# Mutating a minibinder against a Variovorax Omp19 domain protein

The target is the alkaline proteinase inhibitor/outer membrane lipoprotein Omp19 domain-containing protein from Variovorax.

Target sequence: MTRSLWRAAACAGALATAMATGPAAAQAGEGLEGDWKARLTIKSGRQFDADLQLQATGGTWRTILQSTGDACIGIPTPMQWRRLDSGDYELHFQGSKALTGCRDNVITFQRIDATTLKGRSDAGVEIVLTRR

Starting binder sequence: MEALLELLIELYEATARELVRRADRISLEEADRYKEMFWGYFQGILALVRADPDSPGARRYRALEKRTDRDFVRASRRVIARN

Predicted complex (target, then binder):
Amino acid sequence: MTRSLWRAAACAGALATAMATGPAAAQAGEGLEGDWKARLTIKSGRQFDADLQLQATGGTWRTILQSTGDACIGIPTPMQWRRLDSGDYELHFQGSKALTGCRDNVITFQRIDATTLKGRSDAGVEIVLTRR
Amino acid sequence: MEALLELLIELYEATARELVRRADRISLEEADRYKEMFWGYFQGILALVRADPDSPGARRYRALEKRTDRDFVRASRRVIARN
Repeated sequence: MTRSLWRAAACAGALATAMATGPAAAQAGEGLEGDWKARLTIKSGRQFDADLQLQATGGTWRTILQSTGDACIGIPTPMQWRRLDSGDYELHFQGSKALTGCRDNVITFQRIDATTLKGRSDAGVEIVLTRR
Repeated sequence: MEALLELLIELYEATARELVRRADRISLEEADRYKEMFWGYFQGILALVRADPDSPGARRYRALEKRTDRDFVRASRRVIARN
């Protein structure tokens, strides 16, 4: 009962985001709105995947990982994004808004083609985003 | 909605207390189960607080959230350090 109400509230929030059926101007080719797959490659060469869901003014990021025990890894994480004057995109992964004590990351992404962005963290993690 | 919010806050705090209490004697897999529960309650709380940010439960959550989150994050890292 309480879990059903909780799930319904979460679904309503997601539906409202997905139902951004207003004028196409909000989803015009200028922005990153939509669903993306991410492939991350760390310095060791190990790779893992993540899901990214973006709206006009924000989004949600979640890595798909084997168990690590770390409270900050693999949970849905809020994010923001904006287009830079250079034409690149700045993505702000807001770990501190997921849980107090988790850290944020800000990464600049370059558009490679219509469906692909590429970025690199200051820790050397390569991230490739591909539209679903 | 207020009764649901109060229940979620209780579960959220209890989950953090349990991980803190058990951090020295649980597996990484068990810590991940606590993580999924904690995150679920936390997301439910946020949805209800956004819907009614001036409610008594919303004020209670804001008063305790930073400590509770911090305790949970630190406890999860203690599990990692032990394993």

Every structure and every effect on binding described here is a computer prediction, not a measurement.

## p.Lys35Trp

Binder Lys35, in helix 2, hydrogen-bonds to the target backbone at Asp70 and Ile73 and rests against target Ala71 and Ile75. What affinity change is expected from p.Lys35Trp?

Result: A predicted decrease from the starting design, which remains the parent sequence. The mutant has no reliable binding pose, plausibly because tryptophan cannot reproduce the hydrogen bonds of lysine's amino group.

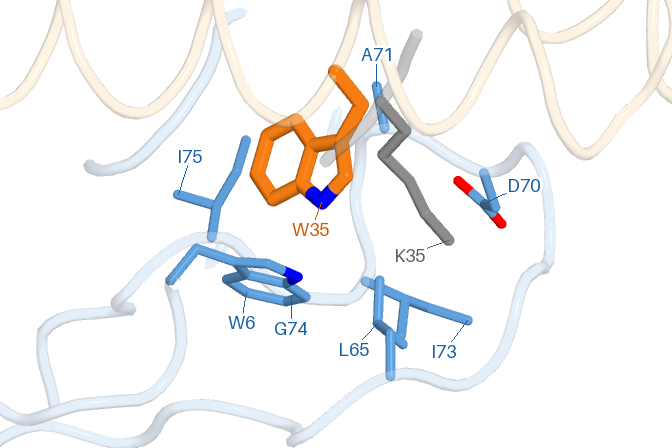
Mutation p.Lys35Trp beside target Asp70, Ala71, Ile73 and Ile75, with the old side chain gray, the new one orange and target residues blue. In every panel, a dashed line is a polar contact in that particular model; the description keeps to bonds found in a majority of the models.

## p.Leu28Asp, p.Lys35Ile and p.Ile80Asn

In helix 2, binder Leu28 grazes target Ser67 to Gly69, and binder Lys35 bonds to the target backbone. Binder Ile80, in helix 3, lies against target Gly69 and Asp70. Should p.Leu28Asp, p.Lys35Ile and p.Ile80Asn go into the affinity-maturation round?

Result: No; together they seem to undermine predicted binding. The binder's placement becomes uncertain. Isoleucine cannot supply lysine's hydrogen bonds, but any of the three could be responsible.

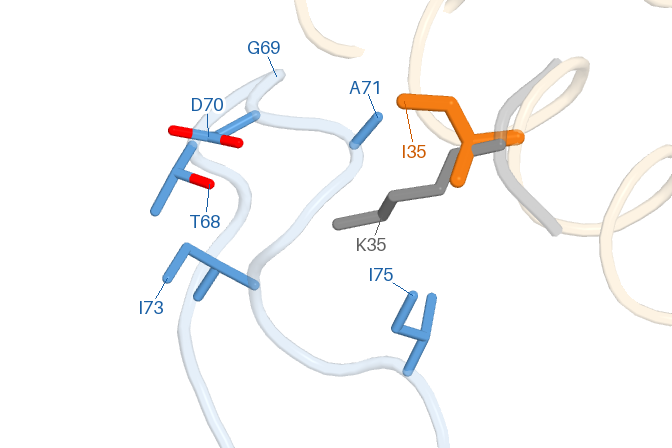
Mutation p.Lys35Ile, overlaid on the parent pose, with target Asp70, Ala71 and Ile73.

## p.Ala31Glu

Binder Ala31, in helix 2, just reaches target Gly69. True or false: p.Ala31Glu would cost the binder some of its binding.

Result: True; binding is predicted to weaken. No dependable pose emerges. Perhaps a longer, charged side chain lacks room so close to the target loop.

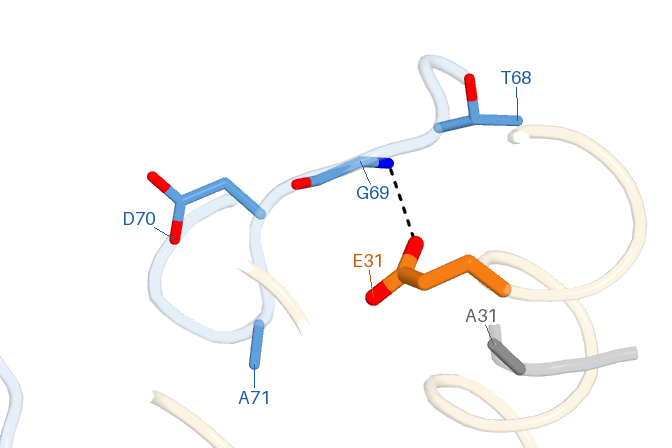
Mutation p.Ala31Glu near target Thr68 to Ala71.

## p.Leu28His

Binder Leu28 makes only glancing contact with target Ser67, Thr68 and Gly69. Which direction does affinity move with p.Leu28His?

Result: Downward, in the prediction. The mutant cannot be placed with confidence, and leucine's faint contacts do not explain why.

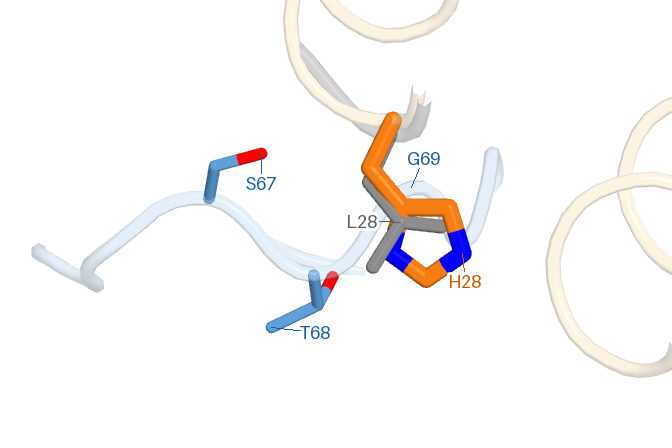
Mutation p.Leu28His, overlaid on the parent pose, with target Ser67 to Gly69.

## p.Asp69Ile

Binder Asp69, in helix 3, touches target Leu99 and Thr100 and hydrogen-bonds to that threonine's backbone and side chain. What is the expected affinity change for p.Asp69Ile?

Result: A computed decrease, with no clear pose. Isoleucine might suit a neighboring leucine, but its side chain accepts no hydrogen bonds, which probably matters more.

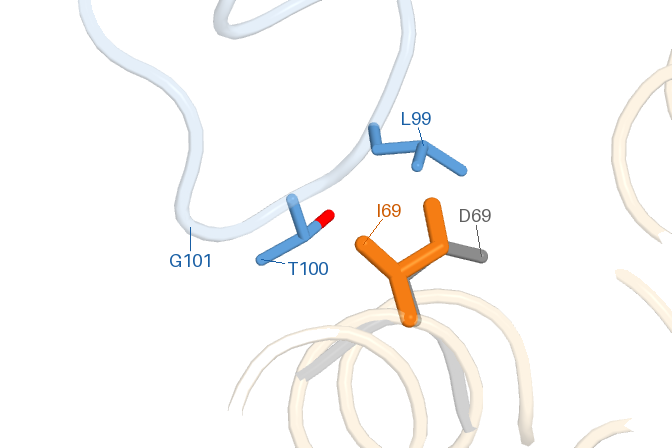
Mutation p.Asp69Ile, overlaid on the parent pose, with target Leu99 to Gly101.

## p.Ser76Phe

Binder Ser76, in helix 3, sits against target Ala71 and hydrogen-bonds to its backbone. Does p.Ser76Phe belong in the affinity-maturation round?

Result: No; it appears to weaken modelled binding. The arrangement of the complex is left in doubt. Phenylalanine removes the bonding hydroxyl, and its ring likely crowds the loop.

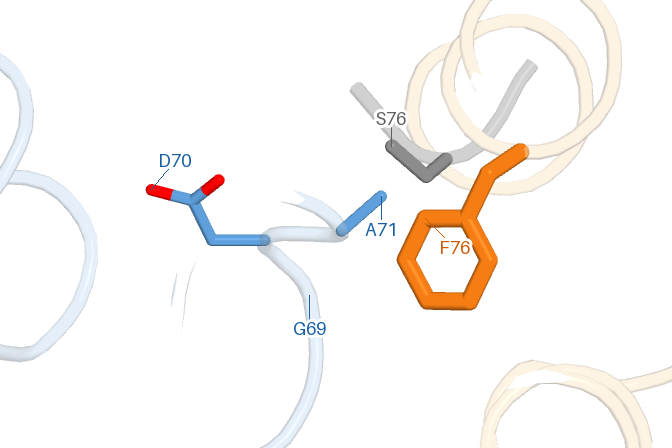
Mutation p.Ser76Phe beside target Gly69 to Ala71.

## p.Asp69His

The parent sequence still has Asp69, hydrogen-bonded to target Thr100. True or false: p.Asp69His would cost some binding.

Result: True; predicted binding falls, and no trustworthy pose is found. Histidine can form hydrogen bonds, so polarity alone seems insufficient. The site may favor a carboxylate's charge and geometry.

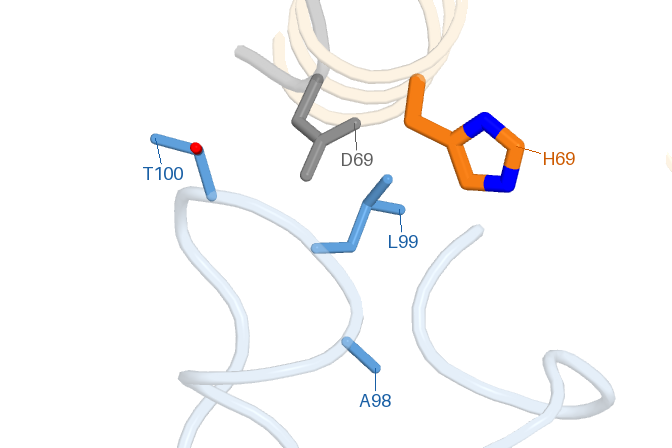
Mutation p.Asp69His near target Ala98 to Thr100.

## p.Glu36Leu

Binder Glu36, in helix 2, has no consistent contact with the target. Which way does affinity move with p.Glu36Leu?

Result: Nowhere; predicted affinity stays about the same, and the parent sequence is kept. Leucine finds no steady partner either, which probably explains the tolerance.

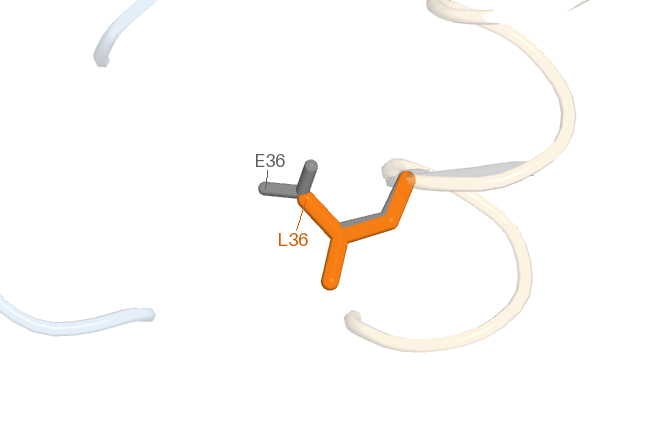
Mutation p.Glu36Leu, with the parent overlaid on the mutant pose and no target residue near enough to draw.

## p.Asp69Glu

Binder Asp69 lies against target Leu99 and offers its carboxylate to target Thr100. What affinity change should we expect from p.Asp69Glu?

Result: A predicted increase, and this mutant becomes the parent sequence. Glutamate keeps the same packing partners and hydrogen bonds while the pose shifts. Set beside isoleucine and histidine, it suggests that the carboxylate matters and that extra reach lets the binder settle more comfortably.

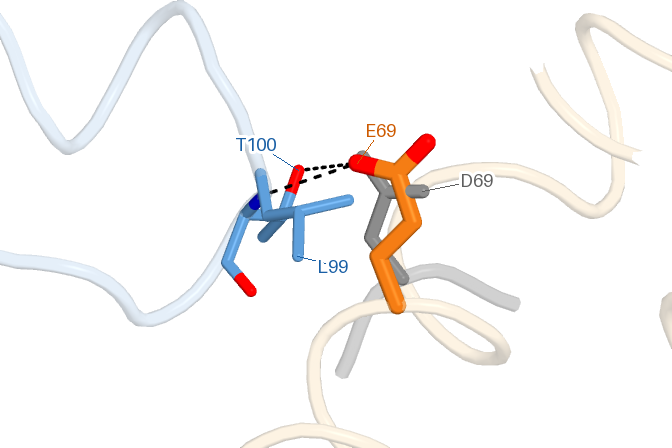
Mutation p.Asp69Glu beside target Leu99 and Thr100.

## p.Ile80Val

Binder Ile80, near the end of helix 3, leans on target Gly69 and Asp70. Should p.Ile80Val go into the affinity-maturation round?

Result: Yes; it seems to boost predicted binding and joins the parent sequence. Valine touches the same residues, and binder Lys35 now also meets target Gly69. A smaller hydrophobic group may let the loop fit more snugly, although binder Arg77 also comes near the like charge of target Arg103.

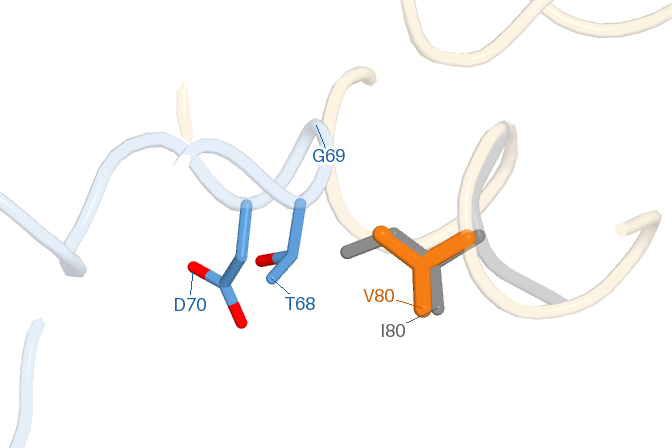
Mutation p.Ile80Val near target Thr68 to Asp70.

## p.Tyr41Gly, p.Ser76Asn and p.Val80Gln

Binder Tyr41, in helix 2, has no steady target partner. Binder Ser76 touches target Asp70 and bonds to target Ala71, while binder Val80 meets target Gly69 and Asp70. True or false: combining p.Tyr41Gly, p.Ser76Asn and p.Val80Gln would cost binding.

Result: True; the predicted loss is large, and the pose is unreliable. Glycine may loosen the helix and the larger amides may crowd the loop, but these effects cannot be separated.

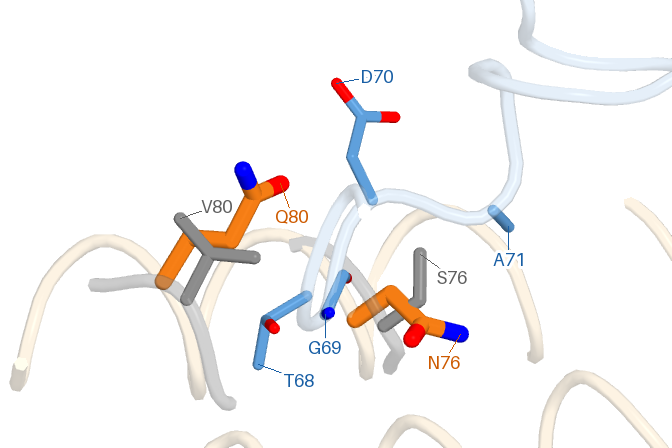
Mutations p.Ser76Asn and p.Val80Gln beside target Thr68 to Ala71.

## p.Trp39Lys

Binder Trp39, in helix 2, lies across target Ile75, Pro76 and Leu99. Which direction does affinity move with p.Trp39Lys?

Result: Sharply downward, as computed. Lysine gives up that packing and sits near target Arg62, another positive charge. Binder Lys35 also stops pressing against target Gly69 and Asp70. Losing a broad ring from a hydrophobic patch is the likely cause, perhaps compounded by repulsion.

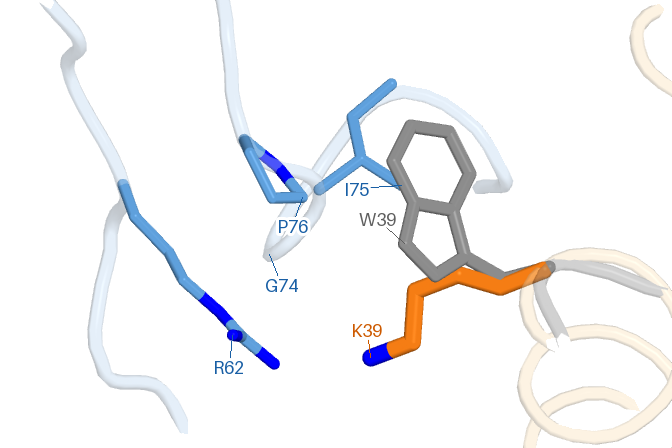
Mutation p.Trp39Lys in the mutant pose, with target Arg62, Ile75 and Pro76.

## p.Leu28Met, p.Ala31Gly and p.Lys66Leu

Binder Leu28 brushes target Thr68 and Gly69, and binder Ala31 skims the same glycine. Binder Lys66, in helix 3, rests on target Thr100. What is the expected affinity change with p.Leu28Met, p.Ala31Gly and p.Lys66Leu?

Result: A large predicted decrease, without a convincing pose. Glycine could destabilize helix 2, or the lysine contact could matter; the light original contacts do not settle it.

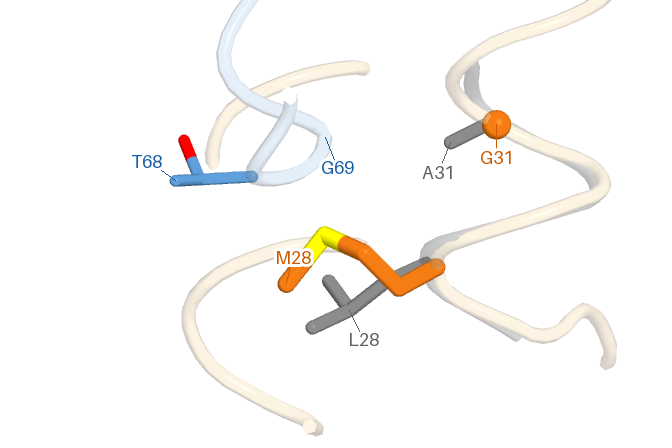
Mutations p.Leu28Met and p.Ala31Gly, overlaid on the parent pose, with target Thr68 and Gly69.

## p.Lys35Asn, p.Trp39Val and p.Ser76Thr

Between them, binder Lys35 and Ser76 bond to the target backbone at Asp70, Ala71 and Ile73, while binder Trp39 covers the hydrophobic patch. Should p.Lys35Asn, p.Trp39Val and p.Ser76Thr enter affinity maturation?

Result: No; they seem to undermine modelled binding severely, leaving the pose undetermined. Asparagine lacks lysine's reach, valine covers less than tryptophan, and threonine adds bulk. Each could contribute.

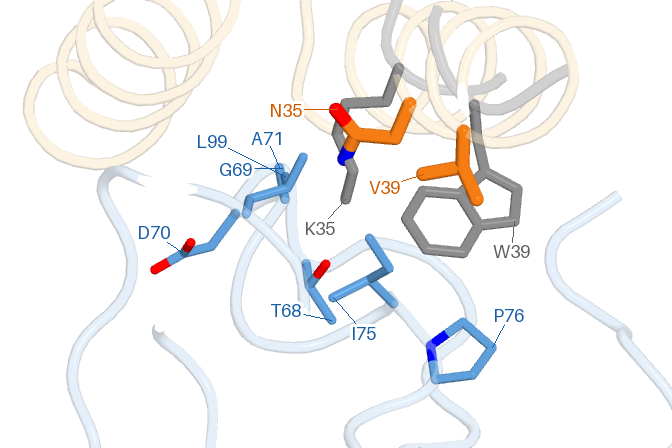
Mutations p.Lys35Asn and p.Trp39Val with target Asp70, Ile75, Pro76 and Leu99.

## p.Ala31Pro, p.Trp39Val and p.Phe42Val

Along helix 2, binder Ala31 grazes target Gly69, and binder Trp39 and Phe42 both touch target Leu99. True or false: p.Ala31Pro, p.Trp39Val and p.Phe42Val together would cost binding.

Result: True; much of the predicted binding is lost, and no placement is credible. Proline may distort the helix, while the valines offer less hydrophobic surface. The blame cannot be assigned to one mutation.

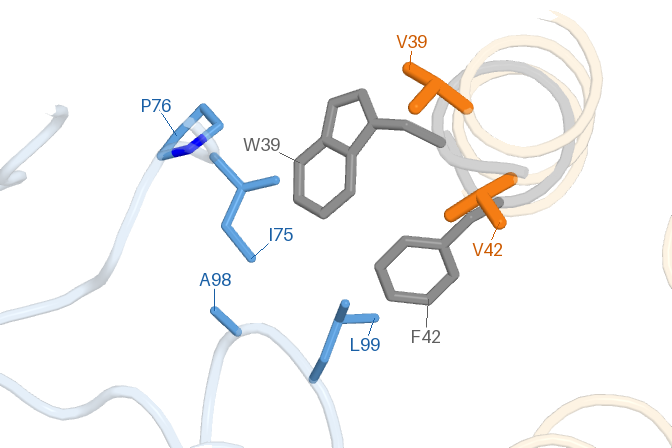
Mutations p.Trp39Val and p.Phe42Val, overlaid on the parent pose, with target Ile75, Pro76, Ala98 and Leu99.

## p.Phe42Lys, p.Arg67Glu and p.Asp71Glu

Binder Phe42 rests on target Leu99, whereas binder Arg67 and Asp71, in helix 3, make no lasting target contact. Which way does affinity move with p.Phe42Lys, p.Arg67Glu and p.Asp71Glu?

Result: Upward, by prediction, and all three enter the parent sequence. Binder Lys42 still touches target Leu99, presumably through its hydrocarbon stem, and neither glutamate steadily engages the target. Binder Leu28 now sits firmly against target Ser67 and Gly69, as binder Ala31 does against that glycine, while binder Lys35 loses its packing with target Gly69 and Asp70. A subtle reseating may explain the gain, but no single mutation can take the credit.

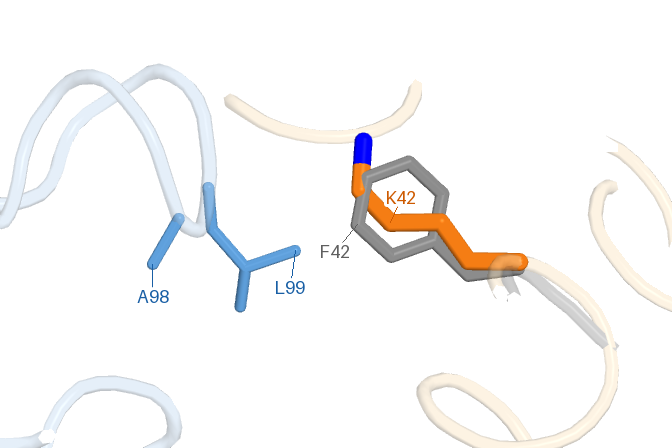
Mutation p.Phe42Lys in the mutant pose, with target Ala98 and Leu99.

## p.Val73Trp

Binder Val73, in helix 3, nestles against target Cys72 and Leu99. What is the expected affinity change for p.Val73Trp?

Result: A large computed decrease. Tryptophan touches target Gly101 and hydrogen-bonds to its backbone, but binder Trp39 and Lys42 lose target Leu99, and binder Ala31 loses target Gly69. The ring probably acts as a wedge, gaining a local bond at the expense of the wider fit.

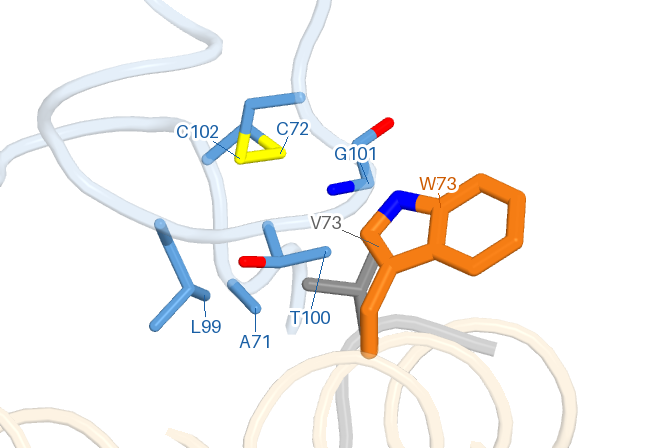
Mutation p.Val73Trp among target Cys72, Leu99 and Gly101.

## p.Leu28Arg

Binder Leu28 now lies along target Ser67, Thr68 and Gly69. Should p.Leu28Arg go into the affinity-maturation round?

Result: Optional; predicted binding seems unaffected, and the parent sequence keeps leucine. Arginine touches the same residues, so its flexible stem may serve equally well.

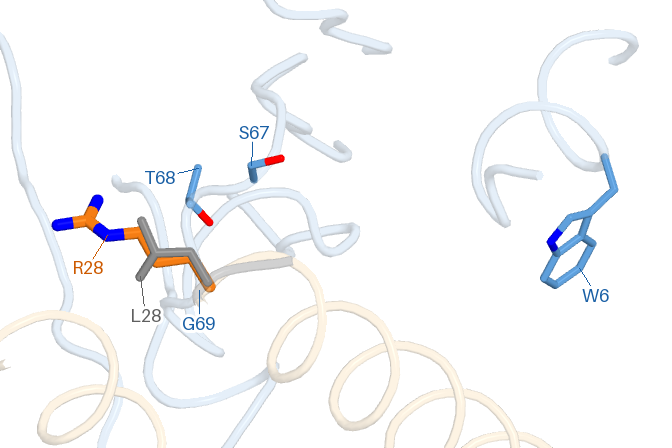
Mutation p.Leu28Arg with target Trp6 and Ser67 to Gly69.

## p.Ala81Met

Binder Ala81, at the end of helix 3, scarcely reaches target Arg3. True or false: p.Ala81Met would cost some binding.

Result: False; predicted binding is retained, and the parent sequence stands. Methionine makes the same marginal contact, suggesting a peripheral position.

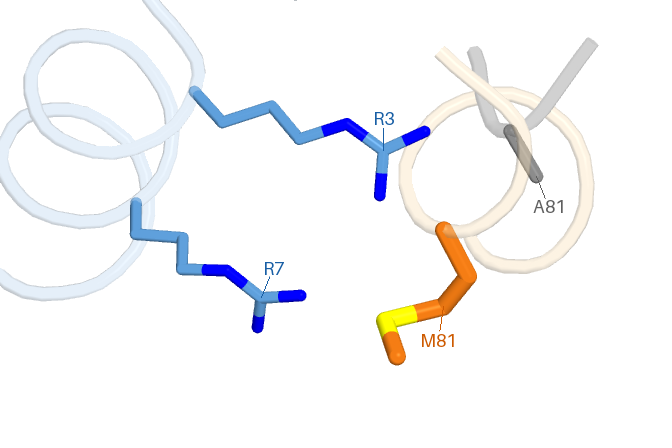
Mutation p.Ala81Met near target Arg3 and Arg7.

## What this target wants from a binder

The best design carries p.Phe42Lys, p.Arg67Glu, p.Asp69Glu, p.Asp71Glu and p.Ile80Val. It is predicted to bind far better than the starting design, with a confidently modelled interface.

Final sequence: MEALLELLIELYEATARELVRRADRISLEEADRYKEMFWGYKQGILALVRADPDSPGARRYRALEKETEREFVRASRRVVARN

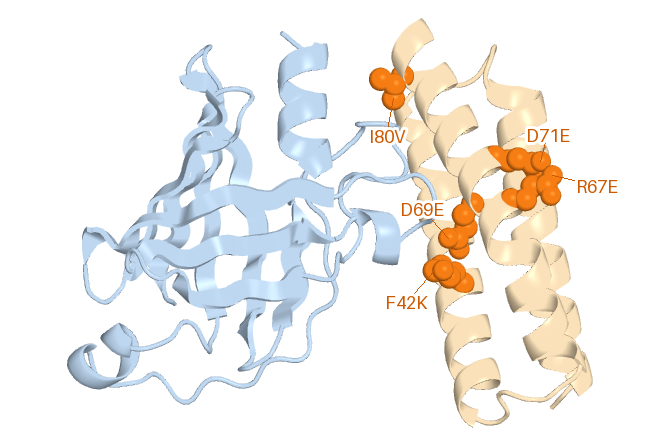
The final complex, with the target pale blue, the binder pale orange and the mutated side chains as orange spheres.

The predictions favor a binder that hydrogen-bonds to the target's loop backbone between Ser67 and Ile73, here through binder Asp32, Lys35 and Ser76. Compact side chains suit the adjoining binder positions, with alanine at 31 and valine at 80. Binder Arg77 adds a salt bridge to target Asp70, although neither it nor binder Asp32 is tested by mutation.

They also favor hydrophobic cover for target Ile75, Pro76 and Leu99, led by the broad ring of binder Trp39, with binder Phe38 and a modestly sized Val73 also meeting that leucine. Facing target Thr100, binder position 69 does best with a carboxylate, glutamate ahead of aspartate. Binder position 42 need not be aromatic, at least alongside the accompanying mutations, and positions 36 and 81 tolerate the substitutions tried.

The predictions disfavor bulky rings at binder positions 35, 73 and 76, lysine at 39, glutamate at 31, histidine at 28 and loss of the carboxylate at 69. Both improvements traceable to a single mutation keep the side chain's chemistry and adjust its size by one carbon.